# Substitutions in a minibinder against the repressor NicR

The starting design was a 93-residue minibinder modelled against NicR, a helix-turn-helix transcriptional repressor from Alphaproteobacteria. All structures and binding effects described here were predicted by computation, not measured.

Target sequence: MPYRARPVRIEHQDPVYVLEEQIGHLLRRAHQRATAVFQSTIGEDNLTPTQYAVLSKLYAHGELSQNHLGRLTAMDPATTMNLIRRLRARDLVATRRDPDDGRRVLLQLTDSGEDLFLRHYGNGFVVSERILEPLDAAEQATLLALLKKLI

Starting binder sequence: MLDVSAEQFAKAIFLFQWDLGENGELPMTPEVSRKFDLALEANDLYLDFEKTGSDSLDDFMAYVASKFSPDDAEFFERMKDKLIEKYADRLQQ

Folding the sequences together gives this model.
């Protein structure tokens, strides 16, 4: 006869692990929602959230080096290379060697990249508004502040 | 002896350009600066080559040879196996 497994003997109840209540799971679910909202709002031009973010940063800064782009997007060199190659293949981004620092490659928007970004400029705000729609204004401000503390 | 695609070799060229550039692997001598410029040109040529739909490394090397000076083409032919070997671990990511 096999021995019965003994129950855990605890003087008090251990917290029940509920996946749906864990921060990592909640963040994954919220990210999935954000991605879906992005796709329904901006996805018609075949842009990913990361590609849109890069176009936005180049528009705001004018130029970025390869290392600066990697830092802004938290991407490793191989991922950054693939992103740059995709954007260049679509004629959205141009590169040039920095005339003032021969070690840097600078990226900037082409005219096509600027036009594509500006076509969706208002839609960037719409995406954010839609993601946050279930929350009232006070909740939205609180959520953003708390998320900024975690990054 | 390694059977590497054109895309994989293009990744090696890009990483080489980055290591010579902002990663500062070597002093920026005139020779290193020339290698840096050739890597940038090869990266540009790969964008055009990609449009053909071929992923053959032999086809890419022939394309580069048709666009580079004979000296520059010879440079990349000699470097091919070295760059592939140097970046082998990175090509699998």

The binder rested on the target through its first two helices and the loop between them. On helix 1, Phe14 and Trp18 covered a patch that included target Pro77, Thr80 and Met81. The end of that helix and the loop met target Arg103, while helix 2 offered acidic and nonpolar side chains to target Arg85, Arg88 and Arg97.

## p.Glu22Asp, p.Leu26Phe and p.Met28Glu

With p.Glu22Asp, p.Leu26Phe and p.Met28Glu, the predicted interface was worse than that of the running best, the starting design. Binder Glu22, on helix 1, had hydrogen-bonded to target Ser65, Gln66, Asn67 and Arg103; the shorter aspartate instead formed a salt bridge with target Arg71. In the binder's loop, Phe26 lost the backbone hydrogen bond that leucine had made to target Arg103. Binder Glu28 kept methionine's packing on that arginine and bonded to the backbone of target Gly102, but brought a negative charge near target Asp101, a possible source of repulsion.

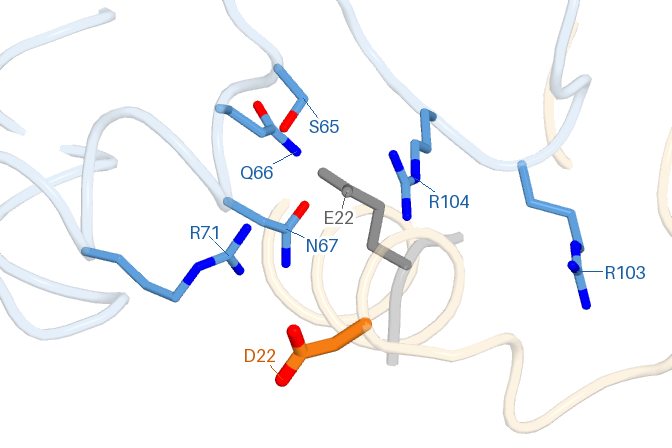
The p.Glu22Asp site with target Ser65, Gln66, Asn67, Arg71, Arg103 and Arg104, showing the old side chain in gray, the new in orange and target residues in blue. Here and below, any dashes link polar atoms that lie close in one sampled model; only those that persist from model to model count as bonds in the text.

## p.Arg90Gln

Carrying p.Arg90Gln, the binder was predicted to attach about as firmly as before. The arginine, on helix 4, had only grazed target Pro77, and glutamine made no lasting contact, so there was probably little to lose. The substitution was not kept.

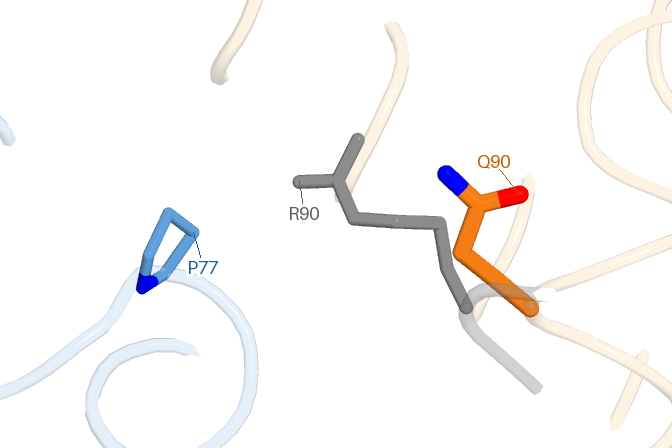
The p.Arg90Gln site with target Pro77.

## p.Asp37Tyr

With p.Asp37Tyr built in, the binder was expected to be a far looser partner. The aspartate on helix 2 had formed a salt bridge with target Arg97, and the mutant could not be placed reliably on the target. Lost charge pairing and added bulk may both have contributed.

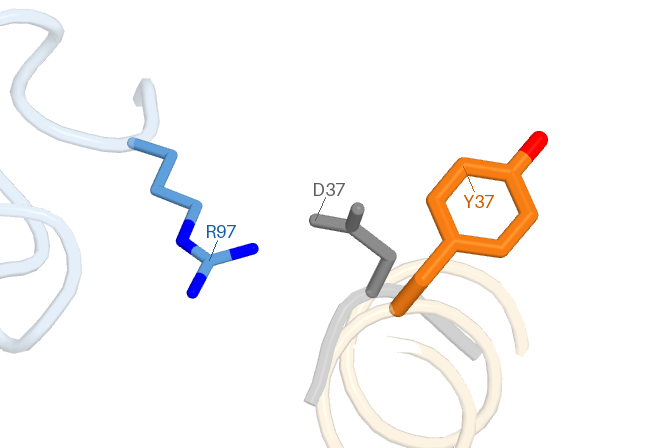
The p.Asp37Tyr mutant laid onto the earlier design's pose, with target Arg97.

## p.Glu7Gln, p.Leu40Ser and p.Leu47Glu

Taken together, p.Glu7Gln, p.Leu40Ser and p.Leu47Glu appeared to disfavor predicted binding strongly. Binder Glu7, on helix 1, had paired with target Arg85. On helix 2, Leu40 had lain against target Arg97, and Leu47 against target Arg85 and Arg88. No dependable arrangement emerged. Arginine offers a hydrocarbon stem as well as a charge, and this mutant plausibly gave up both kinds of contact.

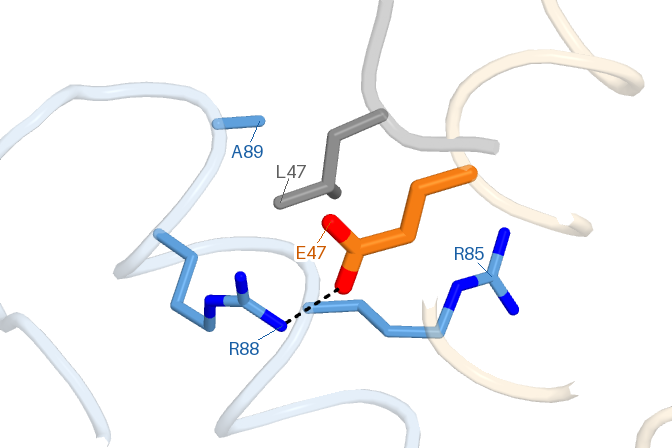
The p.Leu47Glu site with target Arg85, Arg88 and Ala89.

## p.Gly21Tyr, p.Asp44Glu and p.Leu47Val

For p.Gly21Tyr, p.Asp44Glu and p.Leu47Val, the predicted outcome was a loss of affinity. On helix 1, binder Tyr21 packed against target Asn67, Arg103 and Arg104, replacing glycine's backbone hydrogen bond to Arg103. On helix 2, the longer Glu44 traded a salt bridge with target Arg88 for a hydrogen bond to target Thr95, while Val47 kept target Arg88 but exchanged Arg85 for Ala89. The new contacts apparently did not repay those lost.

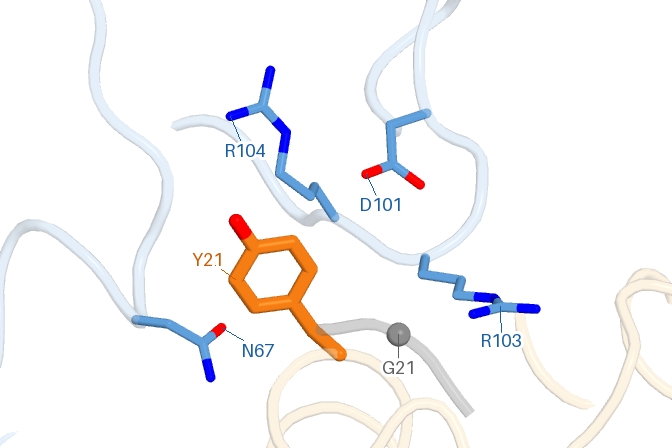
The p.Gly21Tyr site, with the old binder laid onto the new pose, beside target Asn67, Asp101, Arg103 and Arg104.

## p.Leu15Val

The modelled interface of p.Leu15Val was far worse than that of the running best, and the mutant's position was uncertain. The leucine on helix 1 had merely brushed target Pro77, so contacts did not explain the result. Valine, branched close to the backbone, may have suited the helix or the binder's core less well.

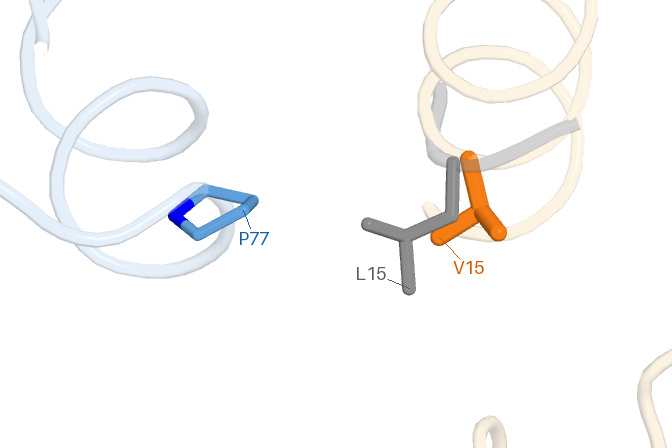
The p.Leu15Val site with target Pro77.

## p.Asp44Tyr

Carrying p.Asp44Tyr, the binder was predicted to attach much less firmly. A large neutral ring replaced the salt-bridge partner of target Arg88, and no trustworthy complex resulted. Since the earlier glutamate also lost that bridge, the site seemed to suit a short acid.

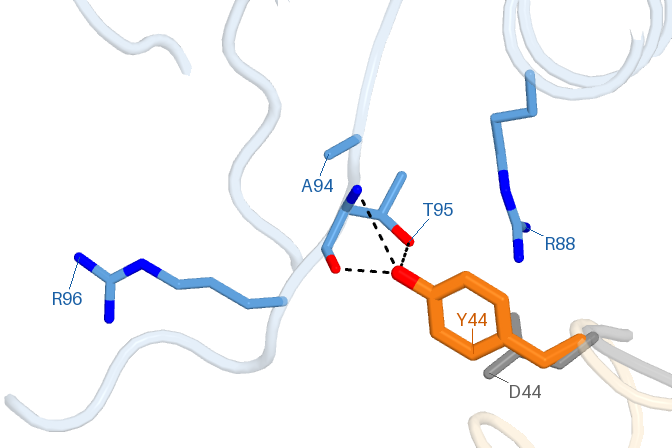
The p.Asp44Tyr site with target Arg88, Ala94, Thr95 and Arg96.

## p.Phe14Tyr, p.Glu22Asp and p.Leu26Ile

With p.Phe14Tyr, p.Glu22Asp and p.Leu26Ile, the binder was expected to be an essentially unchanged partner. Binder Tyr14 stayed on target Met81 but left Ile84. Binder Asp22 again paired with target Arg71, now also bonding to Asn67, and Ile26 preserved the backbone bond to target Arg103. This suggested that the first mutant had suffered more from its loop substitutions than from Asp22. The starting design remained the running best.

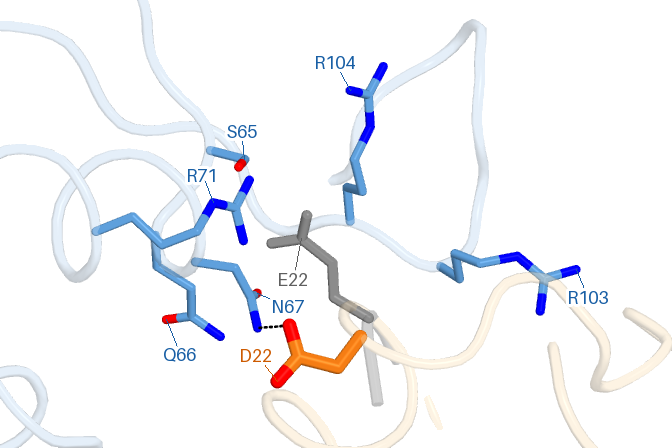
The p.Glu22Asp site with target Ser65, Gln66, Asn67, Arg71, Arg103 and Arg104.

## p.Ala10Leu, p.Gly21Asp and p.Glu41Lys

In combination, p.Ala10Leu, p.Gly21Asp and p.Glu41Lys appeared to weigh heavily against binding in the model, leaving the placement unresolved. Neither Ala10 on helix 1 nor Glu41 on helix 2 had touched the target consistently. A side chain at binder position 21 may have disturbed the backbone bond to target Arg103, and lysine added positive charge opposite an arginine-rich surface, but neither effect was isolated.

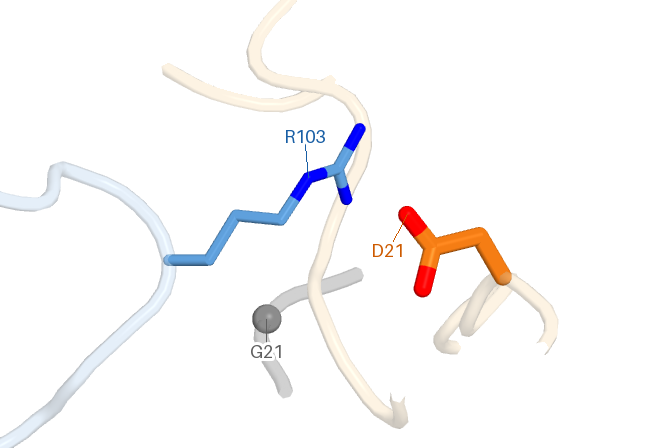
The p.Gly21Asp mutant laid onto the earlier design's pose, with target Arg103.

## p.Leu40Asp

For p.Leu40Asp, the predicted outcome was a large loss of affinity, with no reliable pose. An acid might seem a natural neighbor for target Arg97, but the leucine had packed against that residue. As the earlier serine mutant also hinted, this position probably needed nonpolar bulk.

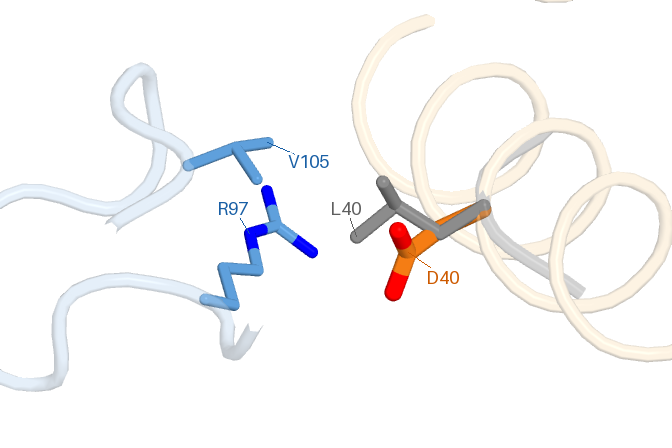
The p.Leu40Asp site with target Arg97 and Val105.

## p.Asp37Ser, p.Glu50Asn and p.Arg90Lys

With p.Asp37Ser, p.Glu50Asn and p.Arg90Lys, the computed interface was worse than that of the running best. Binder Ser37 reached target Arg97 through a hydrogen bond in place of the salt bridge. Binder Asn50, on helix 2, and Lys90 lost faint contacts with target Arg85 and Pro77, respectively. The missing charge at position 37 was a likely cause, consistent with the tyrosine result there.

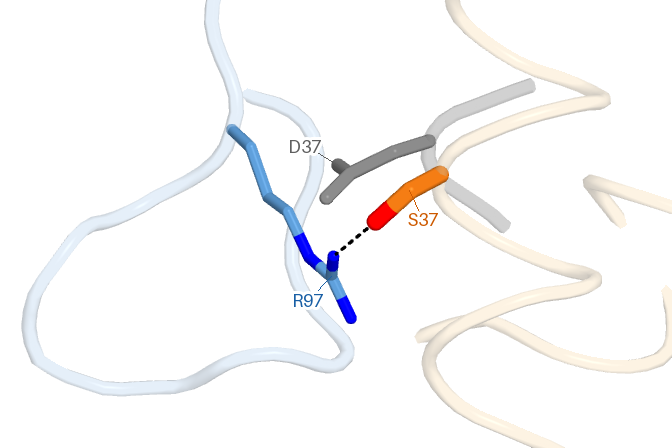
The p.Asp37Ser site with target Arg97.

## p.Ala10Asn, p.Lys11Tyr and p.Leu40Met

Carrying p.Ala10Asn, p.Lys11Tyr and p.Leu40Met, the binder was predicted to attach more firmly. On helix 1, Asn10 gained a light touch on target Met81, and Tyr11 spread over target Pro77, Ala78 and Met81, where lysine had met only Met81. The flexible binder Met40 extended leucine's packing on target Arg97 to Arg96 and Val105. Broader nonpolar contact plausibly helped, though no substitution could be credited alone. All three were carried forward in the new running best.

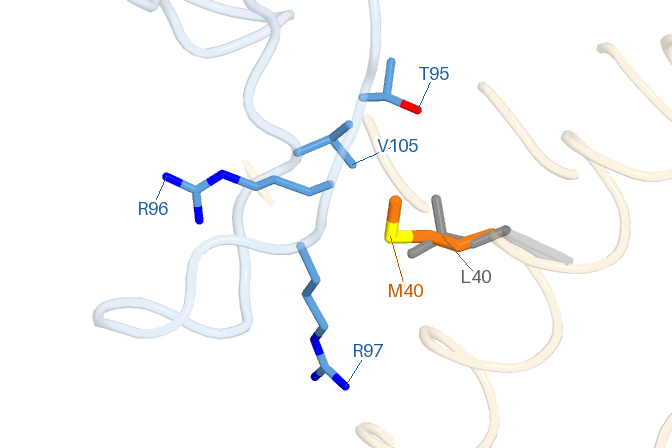
The p.Leu40Met site with target Thr95, Arg96, Arg97 and Val105.

## p.Gln17Leu

With p.Gln17Leu introduced, the binder was expected to be neither a tighter nor a looser partner. The glutamine on helix 1 now packed against target Val105, and leucine did the same. Elsewhere, binder Asn43 gained a hydrogen bond to target Arg88, while Tyr11 left target Pro77 and Ser33 lost its backbone bond to target Arg97. The substitution was not retained.

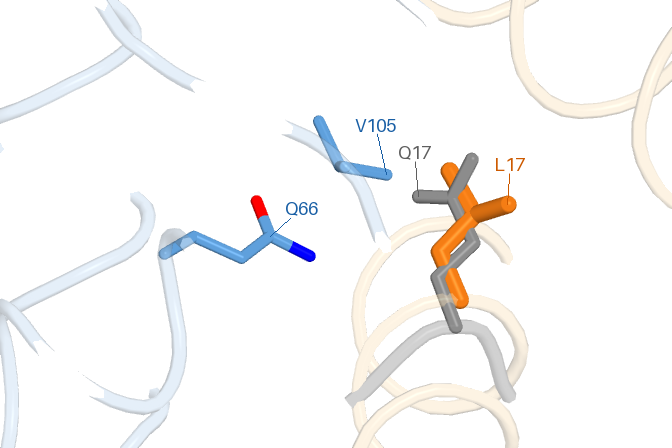
The p.Gln17Leu site with target Gln66 and Val105.

## p.Phe14Ile, p.Phe36Val and p.Glu50Phe

Taken together, p.Phe14Ile, p.Phe36Val and p.Glu50Phe appeared to disfavor modelled binding sharply. In the running best, Phe14 covered target Gln66, Pro77, Thr80 and Met81, Phe36 on helix 2 covered target Arg97, Arg103 and Val105, and Glu50 paired with target Arg85. The mutant found no convincing fit, perhaps because smaller branched side chains could not replace the rings, or because the salt bridge was gone.

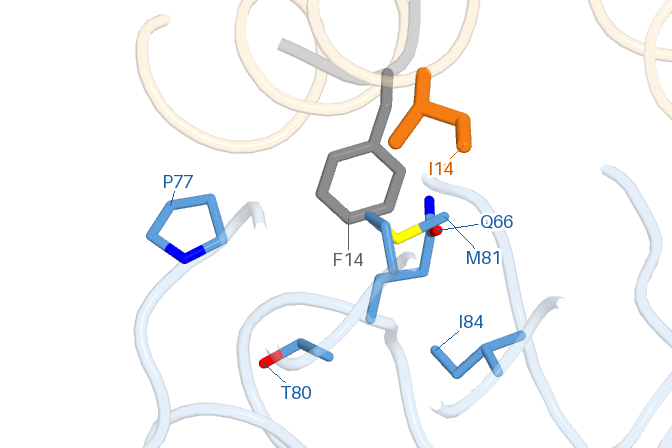
The p.Phe14Ile site with target Gln66, Pro77, Thr80, Met81 and Ile84.

## p.Gly24Pro

For p.Gly24Pro, the predicted outcome was a gain of affinity. Both glycine and proline only skimmed target Arg103 from the binder's loop. Binder Met40 gained target Thr95 and Tyr11 lost target Pro77, shifts that did not clearly explain the gain. Proline may have stiffened the loop in a favorable shape. The substitution was kept.

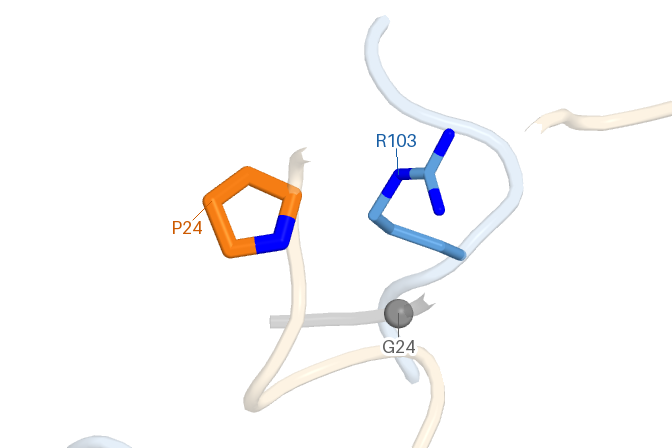
The p.Gly24Pro site, with the old binder laid onto the new pose, beside target Arg103.

## The final design and what NicR favored

The best design overall combined p.Ala10Asn, p.Lys11Tyr, p.Gly24Pro and p.Leu40Met. Its interface was confidently modelled, and its predicted binding was far better than at the start.

Final binder sequence: MLDVSAEQFNYAIFLFQWDLGENPELPMTPEVSRKFDLAMEANDLYLDFEKTGSDSLDDFMAYVASKFSPDDAEFFERMKDKLIEKYADRLQQ

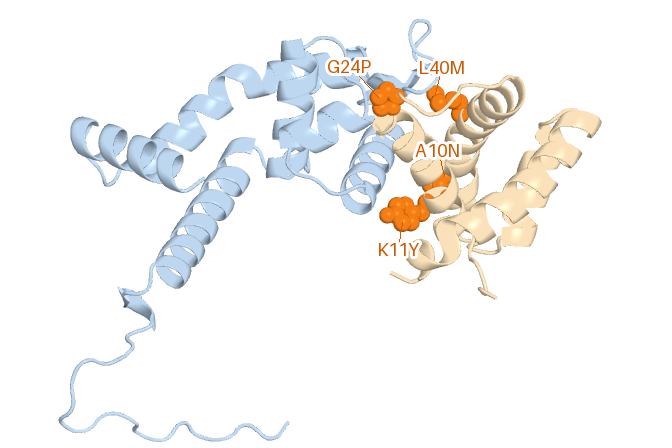
The final complex, with the target in pale blue, the binder in pale orange and side chains that differ from the start as orange spheres.

The predictions favored a binder that met the target's arginines with both charge and packing. Binder Asp37 and Asp44 supplied short acids for target Arg97 and Arg88, while Glu7 and Glu50 paired with target Arg85, and Glu22 with target Arg71. Nonpolar binder Phe36, Met40 and Leu47 lay against arginines, and aromatic Tyr11, Phe14 and Trp18 covered the patch around target Pro77 and Met81. Binder Gly21 and Leu26 held target Arg103 through backbone bonds, with proline preferred at position 24.

The models argued against tyrosine at binder position 37 or 44, aspartate at 40 and valine at 15. Less certainly, because the evidence came from combined substitutions, they discouraged side chains at 21, smaller residues at 14 and 36, and an acid near target Asp101.